# A helical minibinder against a tetratricopeptide repeat protein

The binder covers a mostly helical surface near the C-terminus of a tetratricopeptide repeat protein from Thermoleophilia, where acidic side chains surround nonpolar ones.

Target sequence: MDRLDAFARMVADSPGVARARFAYGVELQRSGRLGDAAEQFRAYLALQEDEGNAWQRLGECLAGAGRPDEAADAYLAGIEQAVKHGHHGMADEIQALMDEL

Starting binder, 64 residues: RRFERRAARLLRFLQNGGSTSIIPYQQRQMRAAARRLSRRTGAPLGALLDLVDRLFAEIRRAVA

Computed backbone of the complex, before any changes:
Amino acid sequence: MDRLDAFARMVADSPGVARARFAYGVELQRSGRLGDAAEQFRAYLALQEDEGNAWQRLGECLAGAGRPDEAADAYLAGIEQAVKHGHHGMADEIQALMDEL
Amino acid sequence: RRFERRAARLLRFLQNGGSTSIIPYQQRQMRAAARRLSRRTGAPLGALLDLVDRLFAEIRRAVA
Repeated sequence: MDRLDAFARMVADSPGVARARFAYGVELQRSGRLGDAAEQFRAYLALQEDEGNAWQRLGECLAGAGRPDEAADAYLAGIEQAVKHGHHGMADEIQALMDEL
Repeated sequence: RRFERRAARLLRFLQNGGSTSIIPYQQRQMRAAARRLSRRTGAPLGALLDLVDRLFAEIRRAVA
């Protein structure tokens, strides 16, 4: 069974479970389906407070999909959360990604 | 040109509900980028820092 199919089934069976959304998004991103991955990370962020990780992945997916203004919005949200939670290394990593846009 | 684009993106984020608490962090990062650009290109550092600081003064006024 294809890994993407398994994750898609998990999300379809339990659409309100944030960790299933995140896992599916990661696998979509790994497989190069960046627009689809962005949709899953947005759904995750609607369900769960994030300290920066999902915002970073959303931004990476949007940038890779040719949507840099949306990527900048996601990166700035990630930096905001990372700084708020004292994750300064993560904030600097996200900043470097945004600087490349 | 790049600094102005980055400032415009930050302003849009703030106007759409982003927290103003990130403004000092973003200004530090853009000043650091100005220092790197000056070292790489020889552009006058004072002029680049003045540009960055003017952009952030405009951002602060716009979200006040």

Initially, the binder's helix 1 lies across target D69, A72, L76, A77 and D99. The following loop meets target E80, and helix 2 runs from there to I79, D92 and Q95. All structures and outcomes here come from computer modelling, not from laboratory measurement. Each candidate is compared with the template, the best design up to that point.

## Helix 1 and the target's C-terminal region

R6Q is predicted to be helpful and gives the new template. Binder R6 forms a salt bridge with target D99, whereas Q6 packs against M98 and hydrogen-bonds to its backbone. The shorter, neutral amide may fit well here, though that is only an inference.

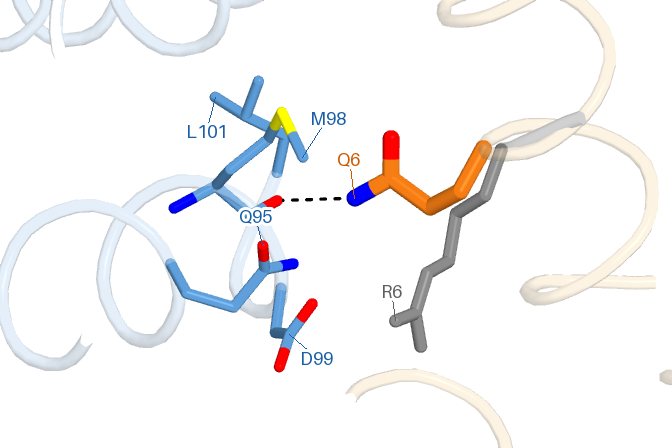
R6Q beside target Q95, M98, D99 and L101, with the old side chain gray, the new one orange and target residues blue. The close-ups each come from a single predicted structure, whose polar contacts are dashed; only those that persist from model to model count as bonds in the text.

For L10F/R12V, the prediction is no real change, and the template stays. In helix 1, F10 rests on target L76, which L10 only grazes, and binder F13 gains contact with E80. V12, however, gives up the salt bridge from R12 to target D69, so gains and losses may cancel.

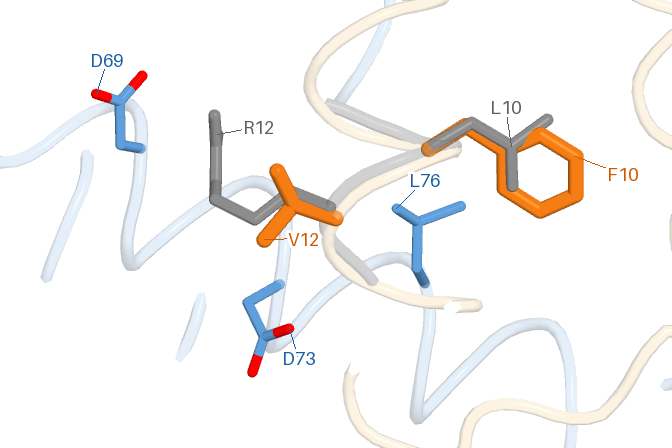
L10F and R12V near target D69, D73 and L76.

Q6R/L51E is predicted to be harmless but is not kept. Position 6 trades target M98 for the original D99 salt bridge, while position 51, in helix 3, has no steady target contact either way. Binder Y25 loses its packing on A91 and its bond to the D92 backbone. The contacts do not explain why restoring arginine costs nothing in this pair.

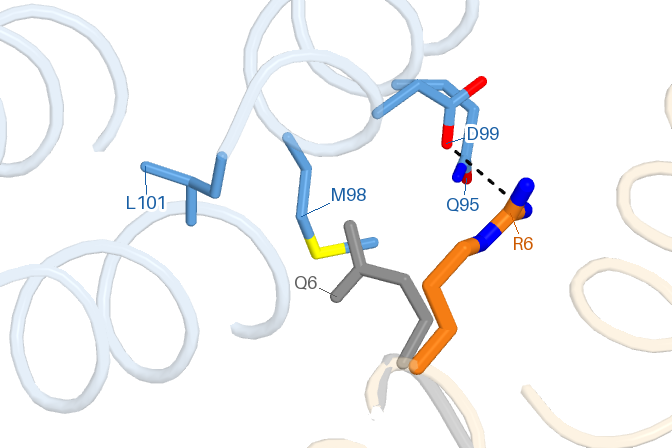
Q6R beside target Q95, M98, D99 and L101.

R5Q is also predicted to be neutral, leaving the template unchanged. Binder R5 only brushes target L101, and Q5 makes no lasting contact. Binder Q6 stops packing on M98, apparently without penalty.

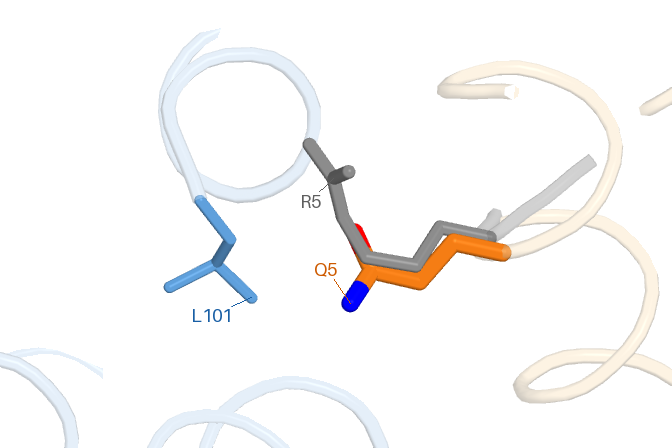
R5Q near target L101.

## The span from D69 to D99

F13Y/Q15R is predicted to be helpful, and both helix 1 edits enter the template. Y13 keeps the packing of phenylalanine on target L76 and A77, and its hydroxyl adds a hydrogen bond to E80. Tyrosine suits a nonpolar patch with a carboxylate at its edge. Position 15 has no steady contact before or after, and Q6 loses its M98 packing. Y13 is the likelier cause, but neither edit is tested alone.

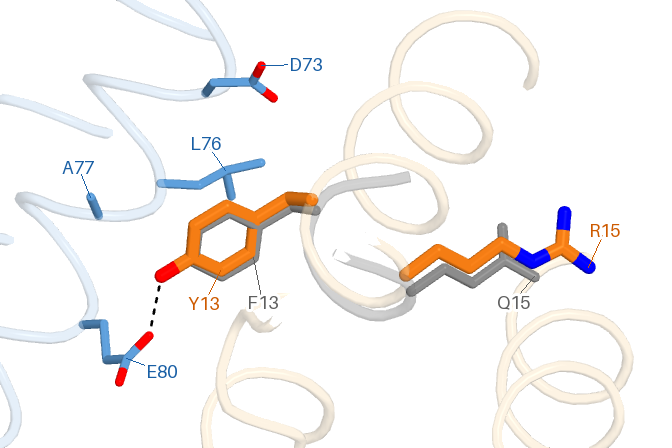
F13Y and Q15R, with target D73, L76, A77 and E80.

With R5L/R36A, predicted binding is essentially unchanged, and neither edit is retained. Binder R5 and R36, the latter in helix 2, only skim target L101 and D99, respectively. Their replacements make no stable contact, so there seems to be little to lose.

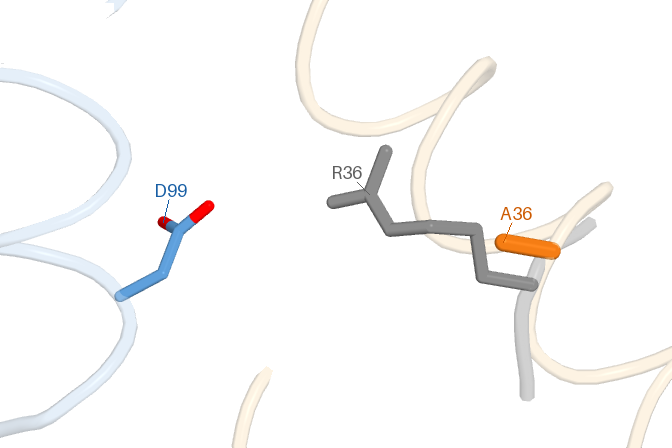
R36A near target D99.

R9W/Q26V is predicted to be helpful and becomes the template. In helix 1, R9 forms a salt bridge with target D69 and packs on A72 and L101. W9 keeps that packing, extends it to P68 and D69, and hydrogen-bonds to D69, as an indole with its broad face and NH group can.

In helix 2, Q26 packs on target L76 and hydrogen-bonds to Q95, while V26 hardly reaches either. Binder Q6 now bonds to Q95 in place of the M98 backbone. The wider coverage by W9 plausibly explains the gain, although the two edits cannot be separated.

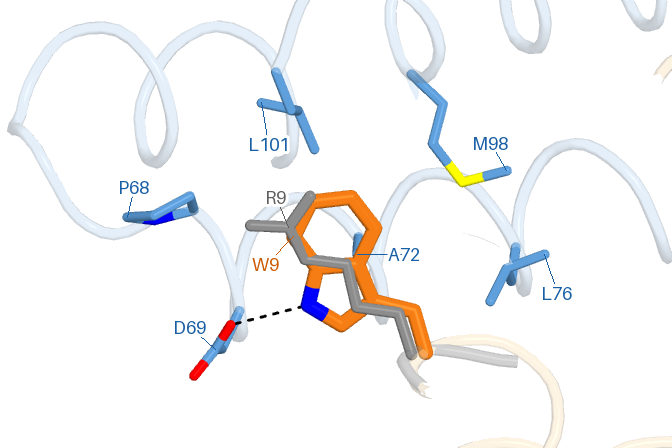
R9W among target P68, D69, A72, L76, M98 and L101.

## Helix 2 and the adjoining loop

Y25R is predicted to be very harmful and is discarded. Binder Y25 packs on target I79, V83 and A91, and hydrogen-bonds to the D92 side chain and the backbone of A91 and D92. R25 makes only glancing contact with D92, the binder shifts, and Q6 loses its bond to Q95. A charge complementary to D92 appears to be no substitute for a ring that fills this nonpolar site.

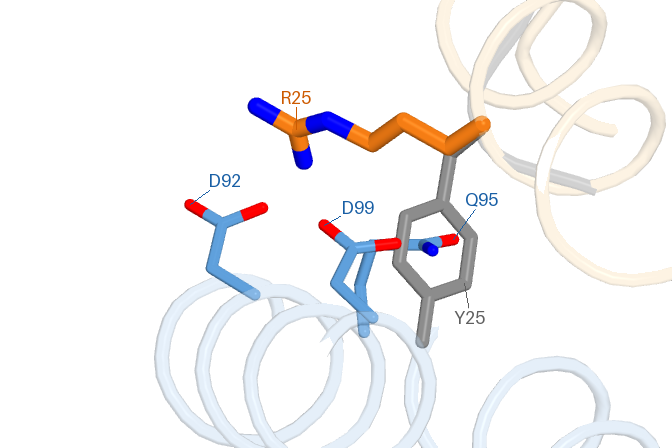
Y25R with target D92, Q95 and D99, the old binder laid onto the new pose.

Strong harm is also predicted for Q29Y, which is dropped. Binder Q29 packs on target Q95, and Y29 reaches both Q95 and D99. Elsewhere, however, Q6 loses its bond to Q95, W9 its packing on D69, and Y25 its bond to the A91 backbone. The bulky ring may disturb how both helices sit.

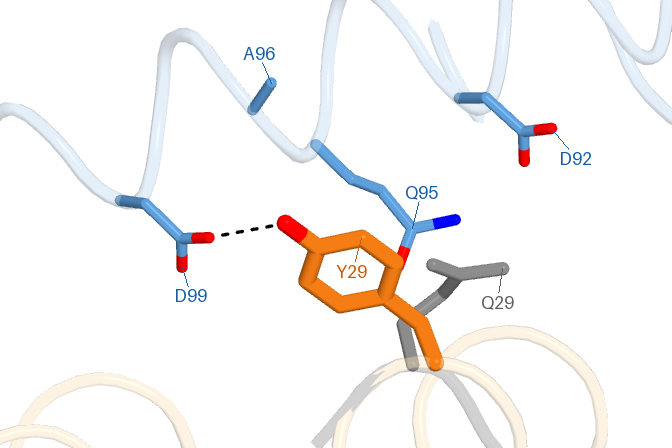
Q29Y beside target D92, Q95, A96 and D99.

Y13I/S19K is predicted to be severely harmful, so the template stands. In the template, Y13 covers target L76 and A77 and bonds to E80, while loop residue S19 packs on E80 and makes a backbone hydrogen bond with it. The candidate cannot be placed reliably on the target. Losing the ring and hydroxyl, enlarging the loop residue, or both could be responsible.

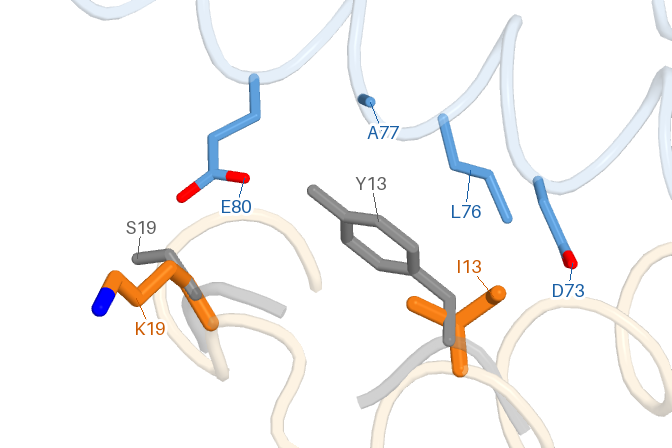
Y13I and S19K, with target D73, L76, A77 and E80.

R12H/I22E is likewise predicted to be very harmful and is set aside. Binder R12 packs on target D69, bonds to its backbone and forms a salt bridge with D73, while I22 packs on E80. No dependable binding arrangement emerges for the candidate. Histidine is shorter than arginine and mostly uncharged, and E22 would put an acid beside an acid, so either edit may contribute.

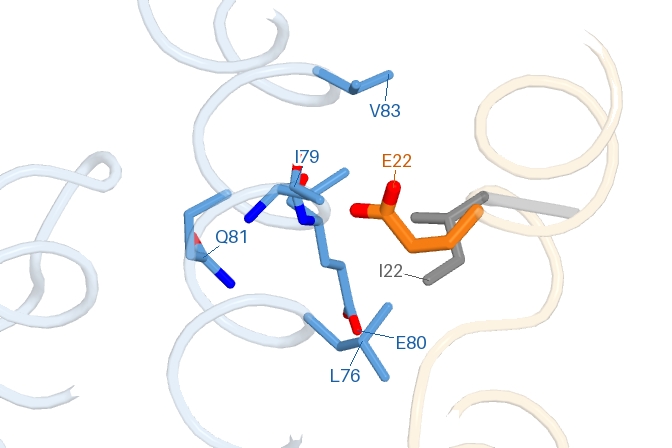
I22E with target L76, I79, E80, Q81 and V83, the candidate laid onto the template's pose.

For R5F/I22R, the prediction is again great harm, and the template is kept. Binder R5 has no steady contact to lose, but I22 rests on target E80, and the candidate's placement is too uncertain to assign new contacts. Earlier edits at position 5 are tolerated, which casts suspicion on R22. Position 22 may need compact nonpolar packing more than either charge, though it is never edited alone.

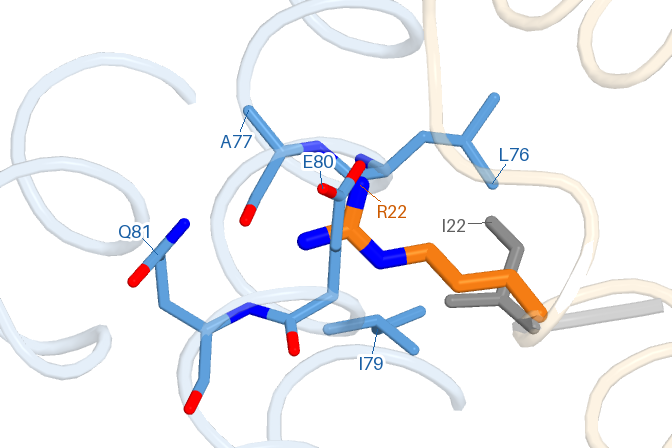
I22R with target L76, A77, I79, E80 and Q81, the candidate laid onto the template's pose.

## Positions around L76, Q95 and D99

L10Q is predicted to be harmful and is not adopted. Both side chains only graze target L76. Binder W9 gains packing on M98, while R12 loses its bond to the D69 backbone. Because phenylalanine is tolerated here in an earlier pair, the position may prefer a nonpolar residue, but its direct contacts explain little.

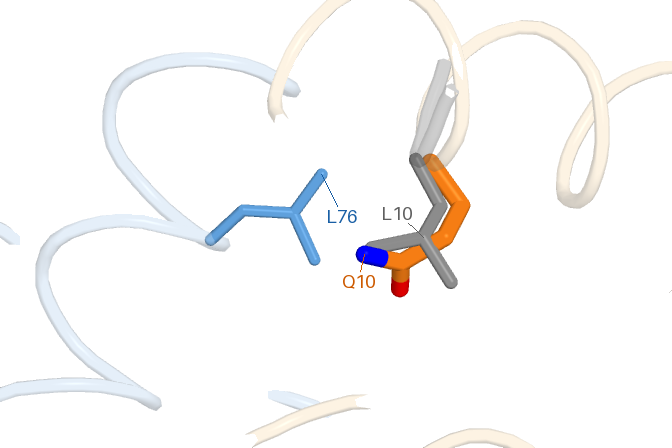
L10Q near target L76.

R5I is predicted to be harmless, with no gain to carry forward. Neither side chain holds a contact with the target, consistent with a peripheral position on helix 1.

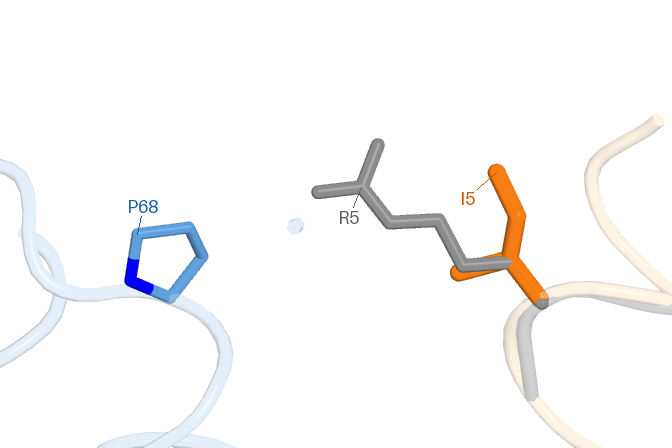
R5I near target P68.

No appreciable change is predicted for R2Y, and the template remains. Binder R2 only skims target D99, whereas Y2 packs on it and forms a hydrogen bond. W9 gains contact with M98, but Q6 exchanges its bonds to Q95 and D99 for one to the M98 backbone. The new contacts seem merely to replace old ones.

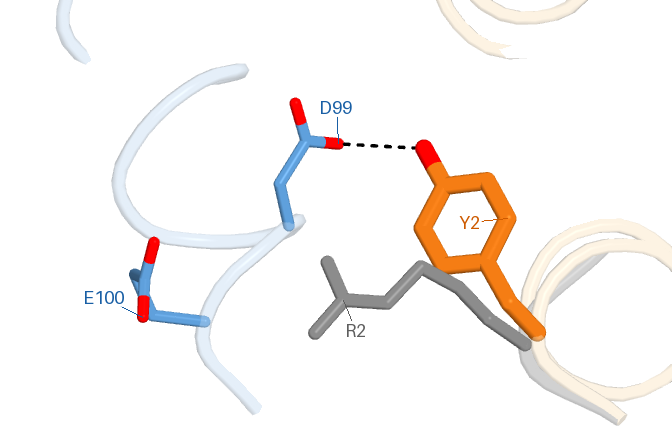
R2Y beside target D99 and E100.

Q29T is predicted to be harmful and is rejected. T29 still packs on target Q95, but binder W9 gains packing on M98 and loses it on D69. Since the larger tyrosine also fares worse, glutamine's length and flexibility may suit this site, although the local contacts do not show why.

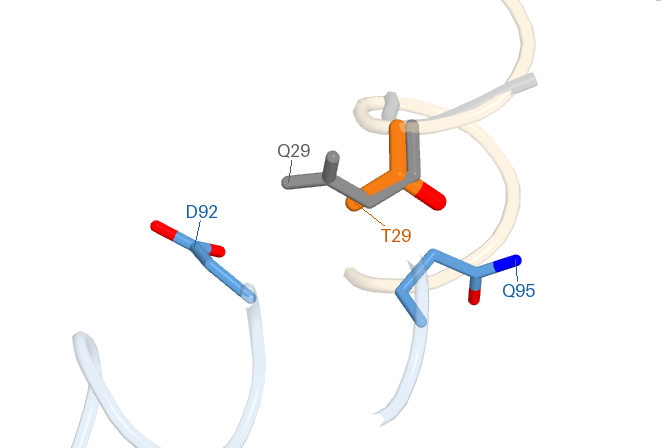
Q29T beside target D92 and Q95.

## What the predictions favor on this surface

The best design carries R6Q/R9W/F13Y/Q15R/Q26V. It is predicted to bind much better than the starting design, with a confidently modelled interface.

Final binder: RRFERQAAWLLRYLRNGGSTSIIPYVQRQMRAAARRLSRRTGAPLGALLDLVDRLFAEIRRAVA

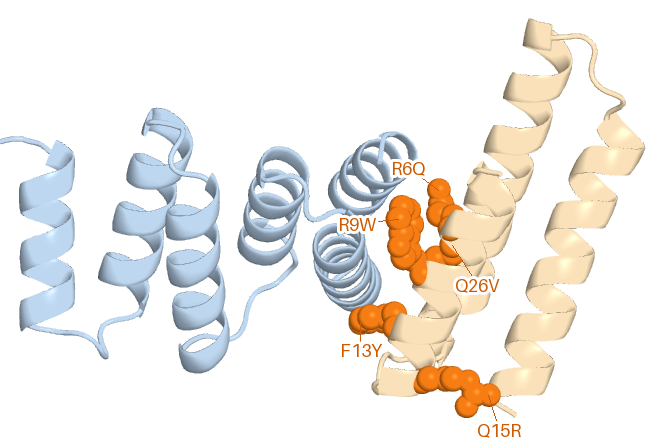
The final complex, with the target pale blue, the binder pale orange and side chains that differ from the start shown as orange spheres.

The predictions favor aromatic side chains that cover nonpolar patches while hydrogen-bonding to a neighboring acid. Binder W9 does this at target P68, A72, L101 and D69, Y13 at L76, A77 and E80, and Y25 at I79, V83, A91 and D92. Only Y25 is tested by a single edit.

Around these rings, the favored design has glutamine at binder position 6, facing target Q95, M98 and D99, and at 29, against Q95. It keeps a nonpolar residue at 10, R12 toward D69 and D73, and small S19 and nonpolar I22 against E80. Binder positions 2, 5, 36 and 51 appear tolerant of the edits tried.

The predictions argue against arginine at 25, tyrosine or threonine at 29, and glutamine at 10. With less certainty, because the edits are paired, they also disfavor a charge at 22 and the Y13I/S19K combination. Although this surface is acidic, positive charge is not predicted to make up for lost packing.